Client: The site I want to cover is chemically mixed. A greasy patch, shared between helices and a loop, sits right beside charged side chains of both signs. A small helical binder has to bury the grease without leaving a charge unpaired or facing its own kind. The target is a TIGR02301 family protein from Bosea, and the sequence may be only one domain of it.
Target sequence: MRLAIVIAFALASPALAQTQTQQNVMTHIARVVALSNKCAALKPNNMILGILMRQHGINLERQPYSDFVVGKGGEYAREIAPLDTAAACAMGRKLYGKAGEKVPDLLRD
Starting binder, a 76-residue minibinder: MTEKERKKALAKLAIRFGSAFQDGDFEEEFKKFLEEGIDDELLIALANRFKELADKNDREAIFKLRIEGYIIMLNQ

Backbone model:
């Protein structure tokens, strides 16, 4: 029933760049990547990130997804730039580690 | 616990157990959950559902619950 409603909206929807849900997912991806760049010990959970992108129709090789992720990634990289490696690793584990407060298990030691 | 807080707790538990089943030790993680002493009816029901699915080795059902947990957390 709800799937049928979604299909009807997709057929009638204007050409929107991206949904709020897609933006949320891409924001977390951008943050996860930025933290991983500052903390070599933490690796993105690429299998889960890939599945989540496919579930939400996100293709990072295409607009508007590529511009959004690059923009959010740059924004967050500037926010965390003052952190040394130890602080970035601690933040990555806190937000996205095994019991991560934002989204568990998106960054792995 | 508010409805929103409970929804997040359920989502986090689904990720915790789904990840443990796929990449870790589910039985050890289930034991840790029991030792935590949580008495919320819905969290206990979800934990028991994971135990049932894990005993049947129902990988697909566990994975679907895990992904539902991620989707909930990503929308917060």
């Amino acid at each position: 029933m709800r799937l049928a409603i979604v299909i009807a909206f997709a057929l009638a929807s204007p050409a929107l760049a991206q949904t709020q849900t897609q933006q949320n997912v891409m924001t977390h991806i951008a943050r996860v990547v930025a933290l991983s760049n500052k903390c070599a010990a933490l690796k993105p959970n690429n299998m889960i990130l890939g599945i989540l992108m496919r579930q939400h129709g996100i293709n990072l090789e295409r607009q508007p997804y590529s511009d959004f992720v690059v923009g959010k990634g740059g924004e967050y990289a500037r926010e965390i730039a003052p952190l040394d490696t130890a602080a970035a690793c601690a933040m990555g584990r806190k937000l996205y580690g095994k019991a991560g407060e934002k989204v568990p298990d998106l960054l792995r030691d | 616990m508010t409805e929103k807080e409970r929804k997040k707790a359920l989502a986090k538990l689904a990720i915790r157990f789904g990840s443990a089943f796929q990449d870790g030790d589910f039985e050890e993680e289930f034991k840790k959950f029991l030792e935590e002493g949580i008495d919320d009816e819905l969290l206990i029901a979800l934990a028991n559902r994971f135990k049932e699915l894990a005993d049947k080795n129902d990988r697909e059902a566990i994975f679907k619950l895990r992904i539902e947990g991620y989707i909930i957390m990503l929308n917060q």
What does the template use at the interface?

Consultant: Mostly helices 1 and 4 of the binder. On helix 4, F63, R66, Y70, M73 and L74 cover target residues such as I48, I51, L52, V103 and L106, while N75 hydrogen-bonds to T21. On helix 1, K12 and I15 rest against the target's P104, S19 hydrogen-bonds to D105, and D23 pairs with R108. On helix 2, E29 pairs with K98. Structures and verdicts alike are computed, read from modelled complexes and how well their interfaces score, and nothing here is measured.

Client: Start near the end of helix 4, with N75S. The asparagine hydrogen-bonds to the target's T21. Is this mutation likely to make the binder stickier?

Consultant: No, it is predicted to be less sticky, so the template stays as it is. S75 loses the bond to T21, and its backbone hydrogen-bonds to the target's N24 instead. Serine is shorter than asparagine and has no amide, so it probably can't replace the lost side-chain contact.

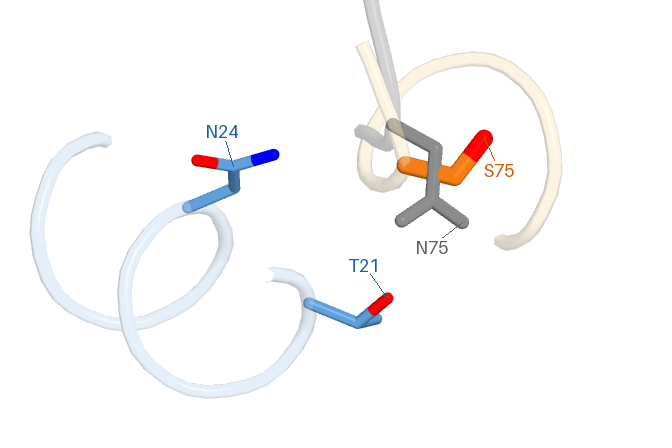
Close-up of N75S with target residues T21 and N24; the old side chain is gray, the new one orange and the target's residues blue. These views use one predicted model apiece and draw its polar contacts as dashes; the text goes by what most predictions agree on, which may be fewer bonds.

Client: Now helix 1, with I15M. The isoleucine sits against the target's P104. Would you class the effect on binding as increased, decreased or unchanged?

Consultant: Decreased, and by a wide margin, according to the prediction. The template is kept. The model can't place M15 reliably, so there are no new contacts to read. Methionine is also greasy, so the loss probably concerns shape: its side chain is longer and more flexible than isoleucine's.

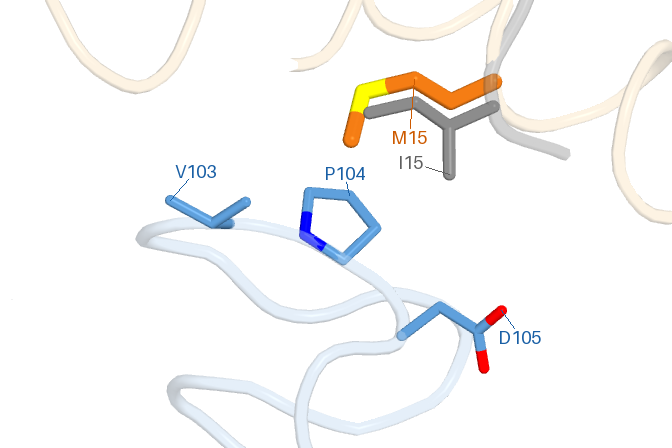
Close-up of I15M with target residues V103, P104 and D105.

Client: The next design carries two mutations, D23N/E29Q. D23, on helix 1, forms a salt bridge with the target's R108, and E29, on helix 2, forms one with K98. How does the variant bind compared with the template?

Consultant: It is predicted to bind far more weakly, and the template doesn't change. N23 keeps no lasting contact with the target, and Q29 only grazes K98. Both replacements are polar but neutral, so the likely cause is the loss of negative charge opposite two positive target residues. The design doesn't show which of the two matters more.

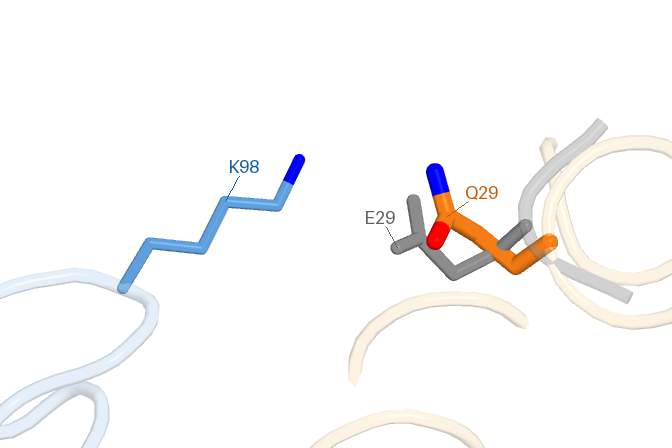
Close-up of E29Q with target residue K98.

Client: Another pair, this time on helix 4: Y70N/M73K. Y70 lies against the target's I48, L52, V103 and L106 and hydrogen-bonds to D105, both side chain and backbone. M73 covers V103 and P104. Could you tell me whether this is likely to hurt the interaction?

Consultant: Yes, it likely hurts it badly, so the template is retained. Neither N70 nor K73 gets a trustworthy position in the model. The pair swaps an aromatic and a greasy side chain for a small polar one and a charged one, which probably suits this hydrophobic patch poorly. How the damage divides between them is unknown.

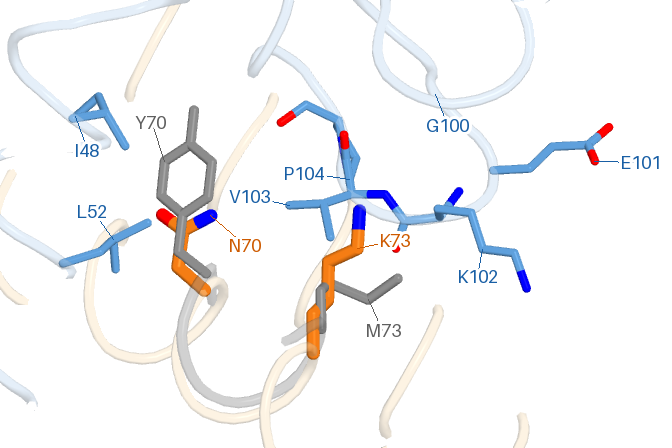
Close-up of Y70N/M73K, laid onto the earlier design's pose, with target residues including I48, L52, V103 and P104.

Client: Back to position 75, with N75L. In the template, the asparagine still hydrogen-bonds to T21. Would you rate the change positive, negative or null for affinity?

Consultant: Negative, most likely, and the template stands. L75 does lie against T21, but it can't form a side-chain hydrogen bond. Threonine has a polar hydroxyl, so trading the bond for greasy contact is probably a poor exchange.

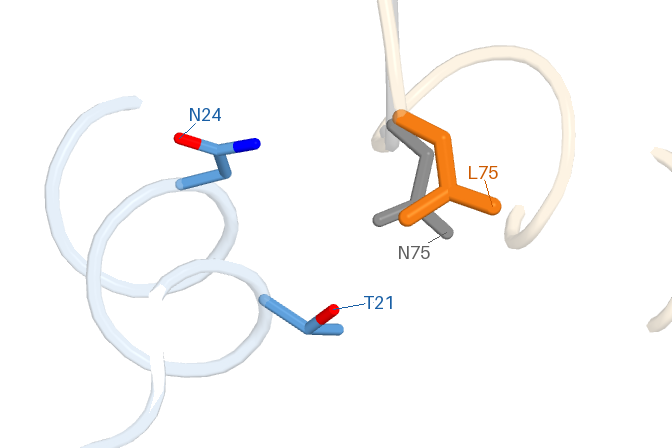
Close-up of N75L with target residues T21 and N24.

Client: And position 15 again, as I15F? The isoleucine there touches the target's P104. Is the phenylalanine likely to make the binder stickier?

Consultant: No, the prediction is a much less sticky binder, and the template remains in place. F15 has no dependable position in the model. Phenylalanine is as hydrophobic as the spot could ask for, but it is bulkier than isoleucine, and there may be no room for the ring beside P104.

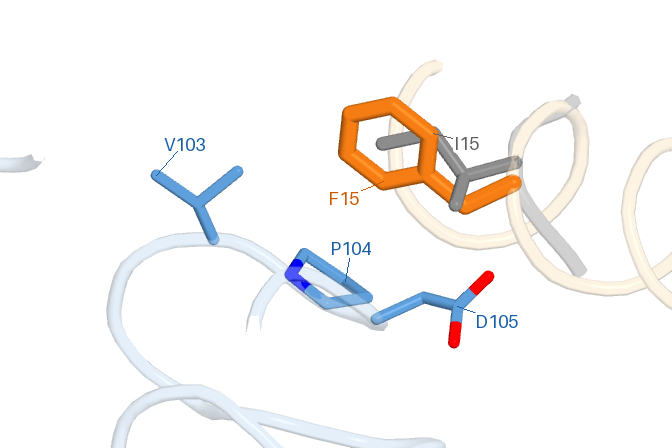
Close-up of I15F, laid onto the earlier design's pose, with target residues V103, P104 and D105.

Client: Suppose two aromatics go in together, I15Y/M73W. I15 contacts P104 from helix 1, and M73 contacts V103 and P104 from helix 4. Increased, decreased or unchanged binding?

Consultant: Decreased, again by a large predicted margin, and the template is unaltered. Neither Y15 nor W73 is placed with any confidence. Both new side chains are larger, and both old ones meet P104, so crowding around that proline is a reasonable guess. The pair can't assign blame to either one.

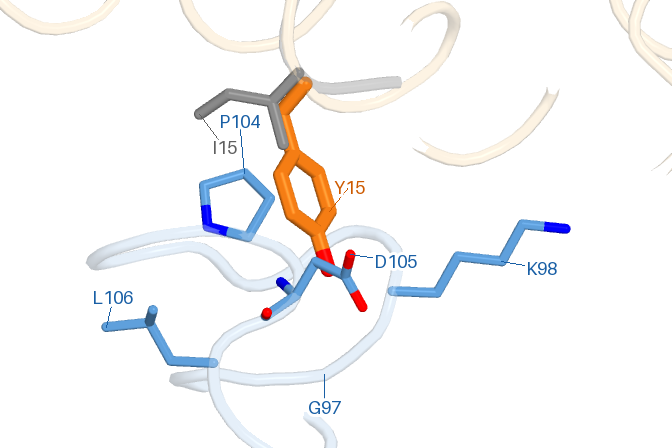
Close-up of I15Y, laid onto the earlier design's pose, with target residues including K98, P104 and D105.

Client: Consider R66Y on helix 4. The arginine lies along the target's I48 and forms a salt bridge with D105, but it also sits close to R108, which has the same charge. How does the variant compare with the template?

Consultant: It is predicted to bind more tightly, so R66Y becomes part of the template. Y66 keeps the contact with I48 and gives up the salt bridge. Nearby, the side chain of Y70 now hydrogen-bonds to the backbone of P104, though it loses its bond to the side chain of D105. A likely reason is that a neutral aromatic still covers I48 without setting a positive charge near R108.

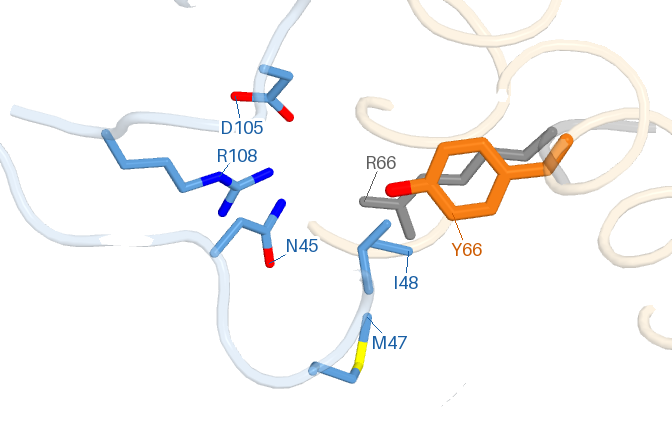
Close-up of R66Y with target residues including I48, D105 and R108.

Client: On that new template, what about S19R on helix 1? The serine hydrogen-bonds to the target's D105. Is the mutation likely to hurt the interaction?

Consultant: Yes, it likely does, and the template is kept. R19 gains contacts on paper: it reaches K98 and D105 and forms a salt bridge with D105. It also brings a positive charge close to R108, and K98 is positive too. That repulsion probably costs more than the new salt bridge returns.

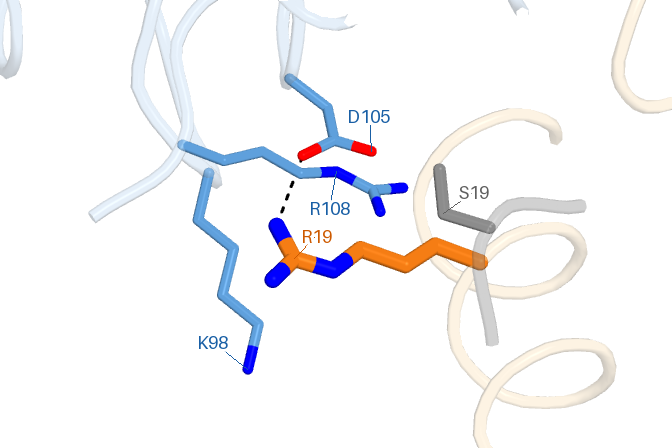
Close-up of S19R with target residues K98, D105 and R108.

Client: K12D, also on helix 1, reverses a charge. In the current template, the lysine only lightly touches the target's G100, E101 and P104. Positive, negative or null for affinity?

Consultant: Negative, most likely, and strongly so. The template doesn't move. D12 keeps just a faint contact with P104, and the binder's D23 now lies uncomfortably near D105, acid beside acid. With E101 also close by, this edge of the target is probably a bad place for another negative charge.

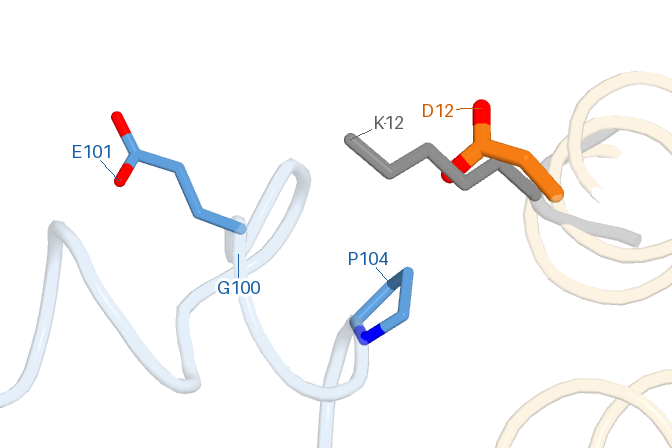
Close-up of K12D with target residues G100, E101 and P104.

Client: Let's return to helix 4 with I71T. The isoleucine lightly brushes the target's L52, Q55 and H56. Does threonine make the binder stickier?

Consultant: Yes, likely stickier, and the template now carries I71T alongside R66Y. T71 still brushes Q55 and H56 but no longer reaches L52. The contacts are slight, so they explain little. One possibility is that a smaller, more polar side chain is a better neighbor for the polar Q55 and H56.

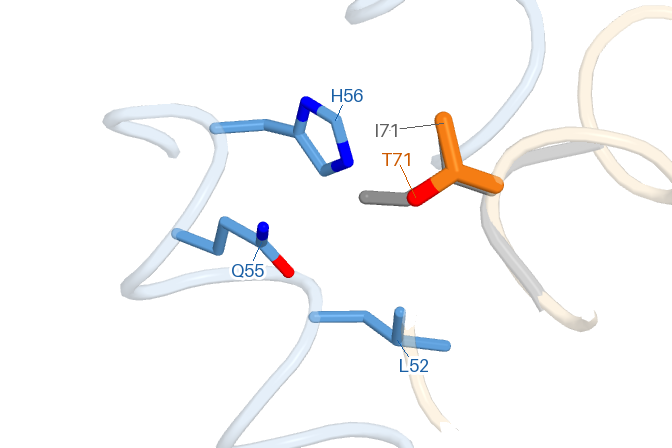
Close-up of I71T with target residues L52, Q55 and H56.

Client: D39T is in a loop, where the aspartate has no steady contact with the target. How would you class its effect?

Consultant: Unchanged, as far as the prediction can tell, so the mutation isn't carried forward. T39 makes no steady contact either. A residue that doesn't meet the target has little direct means of altering the interface.

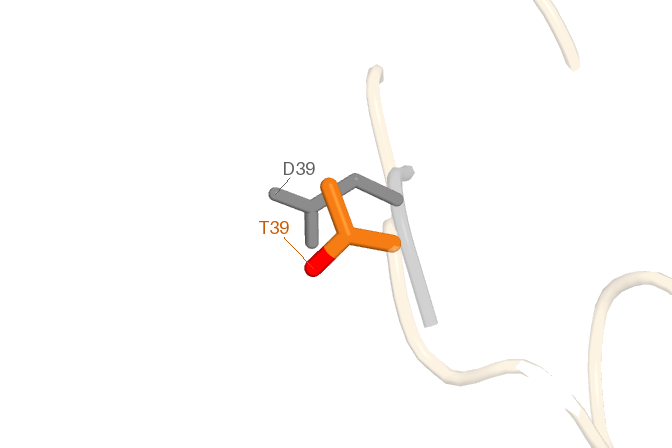
Close-up of D39T, with no target residue close enough to be drawn.

Client: Then L74M, on helix 4. The leucine fits against the target's V25, H28 and L52. How does the variant bind compared with the template?

Consultant: About as the template does, by prediction, and the template stays without it. M74 keeps V25 and H28, gives up L52 and reaches V103 and L106, while its backbone hydrogen-bonds to H28. Elsewhere, K12 loses its contact with P104. One greasy side chain replaces another, so gains and losses may roughly cancel.

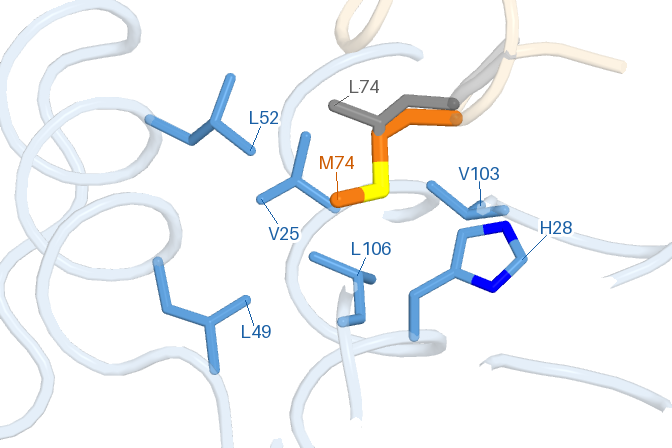
Close-up of L74M with target residues including V25, H28, L52, V103 and L106.

Client: F17L on helix 1 is another position with no steady target contact. Is it likely to hurt the interaction?

Consultant: Yes, it likely hurts it, and the template is left alone. L17 doesn't meet the target either. The one change seen is that K12 no longer rests against P104, and that hardly explains the result. Any effect is presumably indirect, through the binder's own structure.

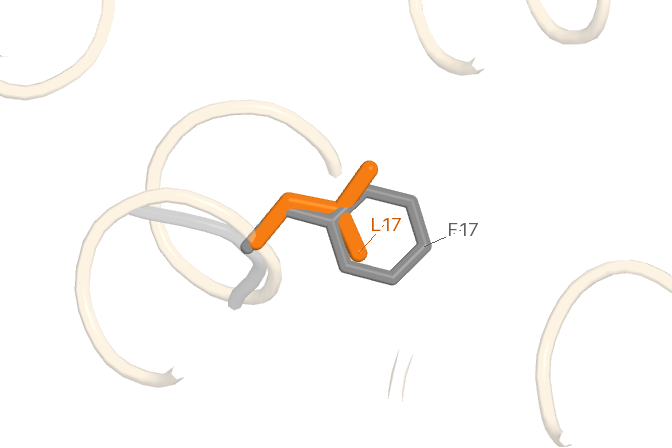
Close-up of F17L, with no target residue close enough to be drawn.

Client: Here is a double design, S19W/E29Y. S19 hydrogen-bonds to the target's D105 from helix 1, and E29 forms a salt bridge with K98 from helix 2. How do you rate it for affinity?

Consultant: Negative, most likely, and heavily so. The template holds. W19 spreads over K98, P104 and D105, yet Y29 has no steady contact, and the D23 salt bridge with R108 disappears along with K12's contact with P104. The large indole may be displacing its neighbors, but the loss of E29's charge arrives in the same design, so the causes can't be separated.

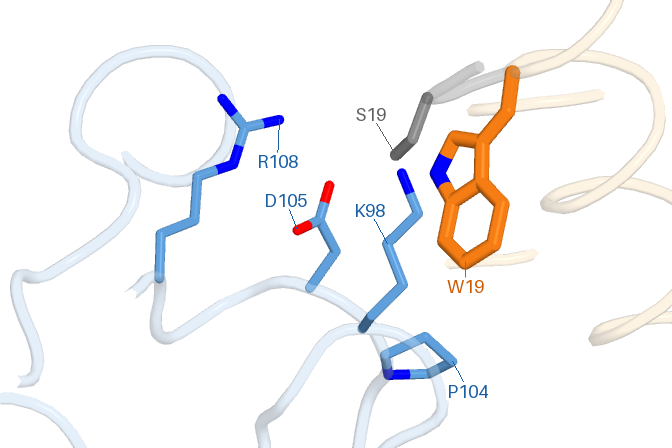
Close-up of S19W with target residues K98, P104, D105 and R108.

Client: What if D39T and L74M go in together, as D39T/L74M? D39 has no steady target contact, and L74 covers V25, H28 and L52. Is the pair likely to make the binder stickier?

Consultant: Yes, likely stickier, and both mutations join the template. T39 still touches nothing on the target. M74 now holds V25, H28 and L52 and also reaches V103 and L106, with its backbone hydrogen-bonded to H28. That broader greasy contact is a plausible reason, although K12 loses P104 and E29 loses its salt bridge with K98. Each mutation alone looks neutral, so the benefit belongs to the pair, and the contacts don't show what D39T adds.

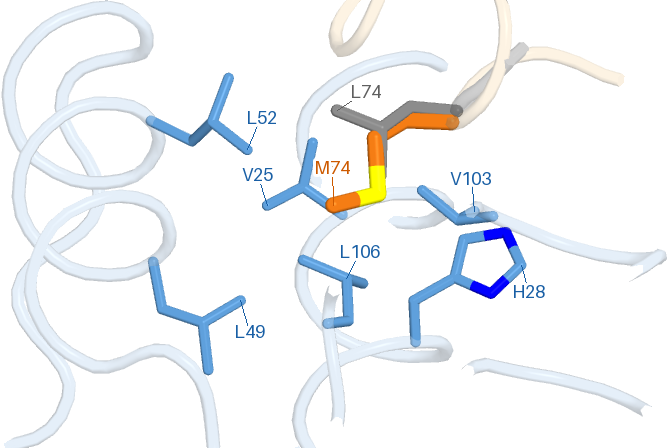
Close-up of L74M with target residues including V25, H28, L52, V103 and L106.

Client: With that template, try S19Y. The serine hydrogen-bonds to the target's D105. Increased, decreased or unchanged?

Consultant: Decreased, most likely, and the template stays put. Y19 only skims K98, D105 and R108. The D23 salt bridge with R108 is lost, as is Y70's hydrogen bond to the backbone of D105. The bulkier side chain probably disturbs contacts that serine leaves intact.

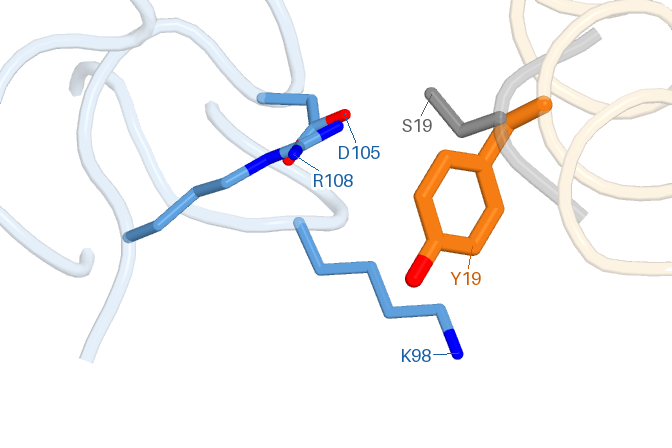
Close-up of S19Y with target residues K98, D105 and R108.

Client: So which design comes out best?

Consultant: The one carrying D39T/R66Y/I71T/L74M, which is predicted to bind far better than the starting binder.
Best design: MTEKERKKALAKLAIRFGSAFQDGDFEEEFKKFLEEGITDELLIALANRFKELADKNDREAIFKLYIEGYTIMMNQ

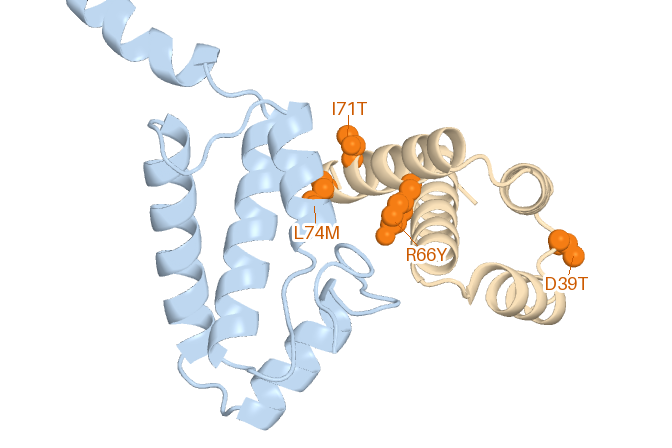
The whole final complex, with the target in pale blue, the binder in pale orange and the side chains that differ from the start as orange spheres.

Client: What does this target want from a binder, then?

Consultant: The predictions favor a hydrophobic helix 4 with polar residues at its edges. Y70, M73 and M74 cover the patch formed by the target's I48, L52, V103, P104 and L106, and F63 and I67 add contact with I51, though neither of those two is tested. Polar or charged replacements at 70 and 73 look harmful, but only as a pair. Position 66 favors a neutral aromatic over arginine, position 71 favors threonine over isoleucine, and position 75 favors asparagine, whose side chain bonds to T21. Methionine at 74 helps only in company with D39T.

Helix 1 calls for a close fit. Keep isoleucine at 15, since methionine and phenylalanine each look much worse there. Keep serine at 19: arginine and tyrosine each lower predicted binding, and tryptophan does no better in its double design. Avoid an acid at 12, near E101. An acid at 23 suits R108, though it is tested only together with E29. The case for E29 itself is weaker, because the best design does without its salt bridge to K98. Above all, the predictions caution against adding bulk beside P104 and D105, or placing a charge near another of the same sign.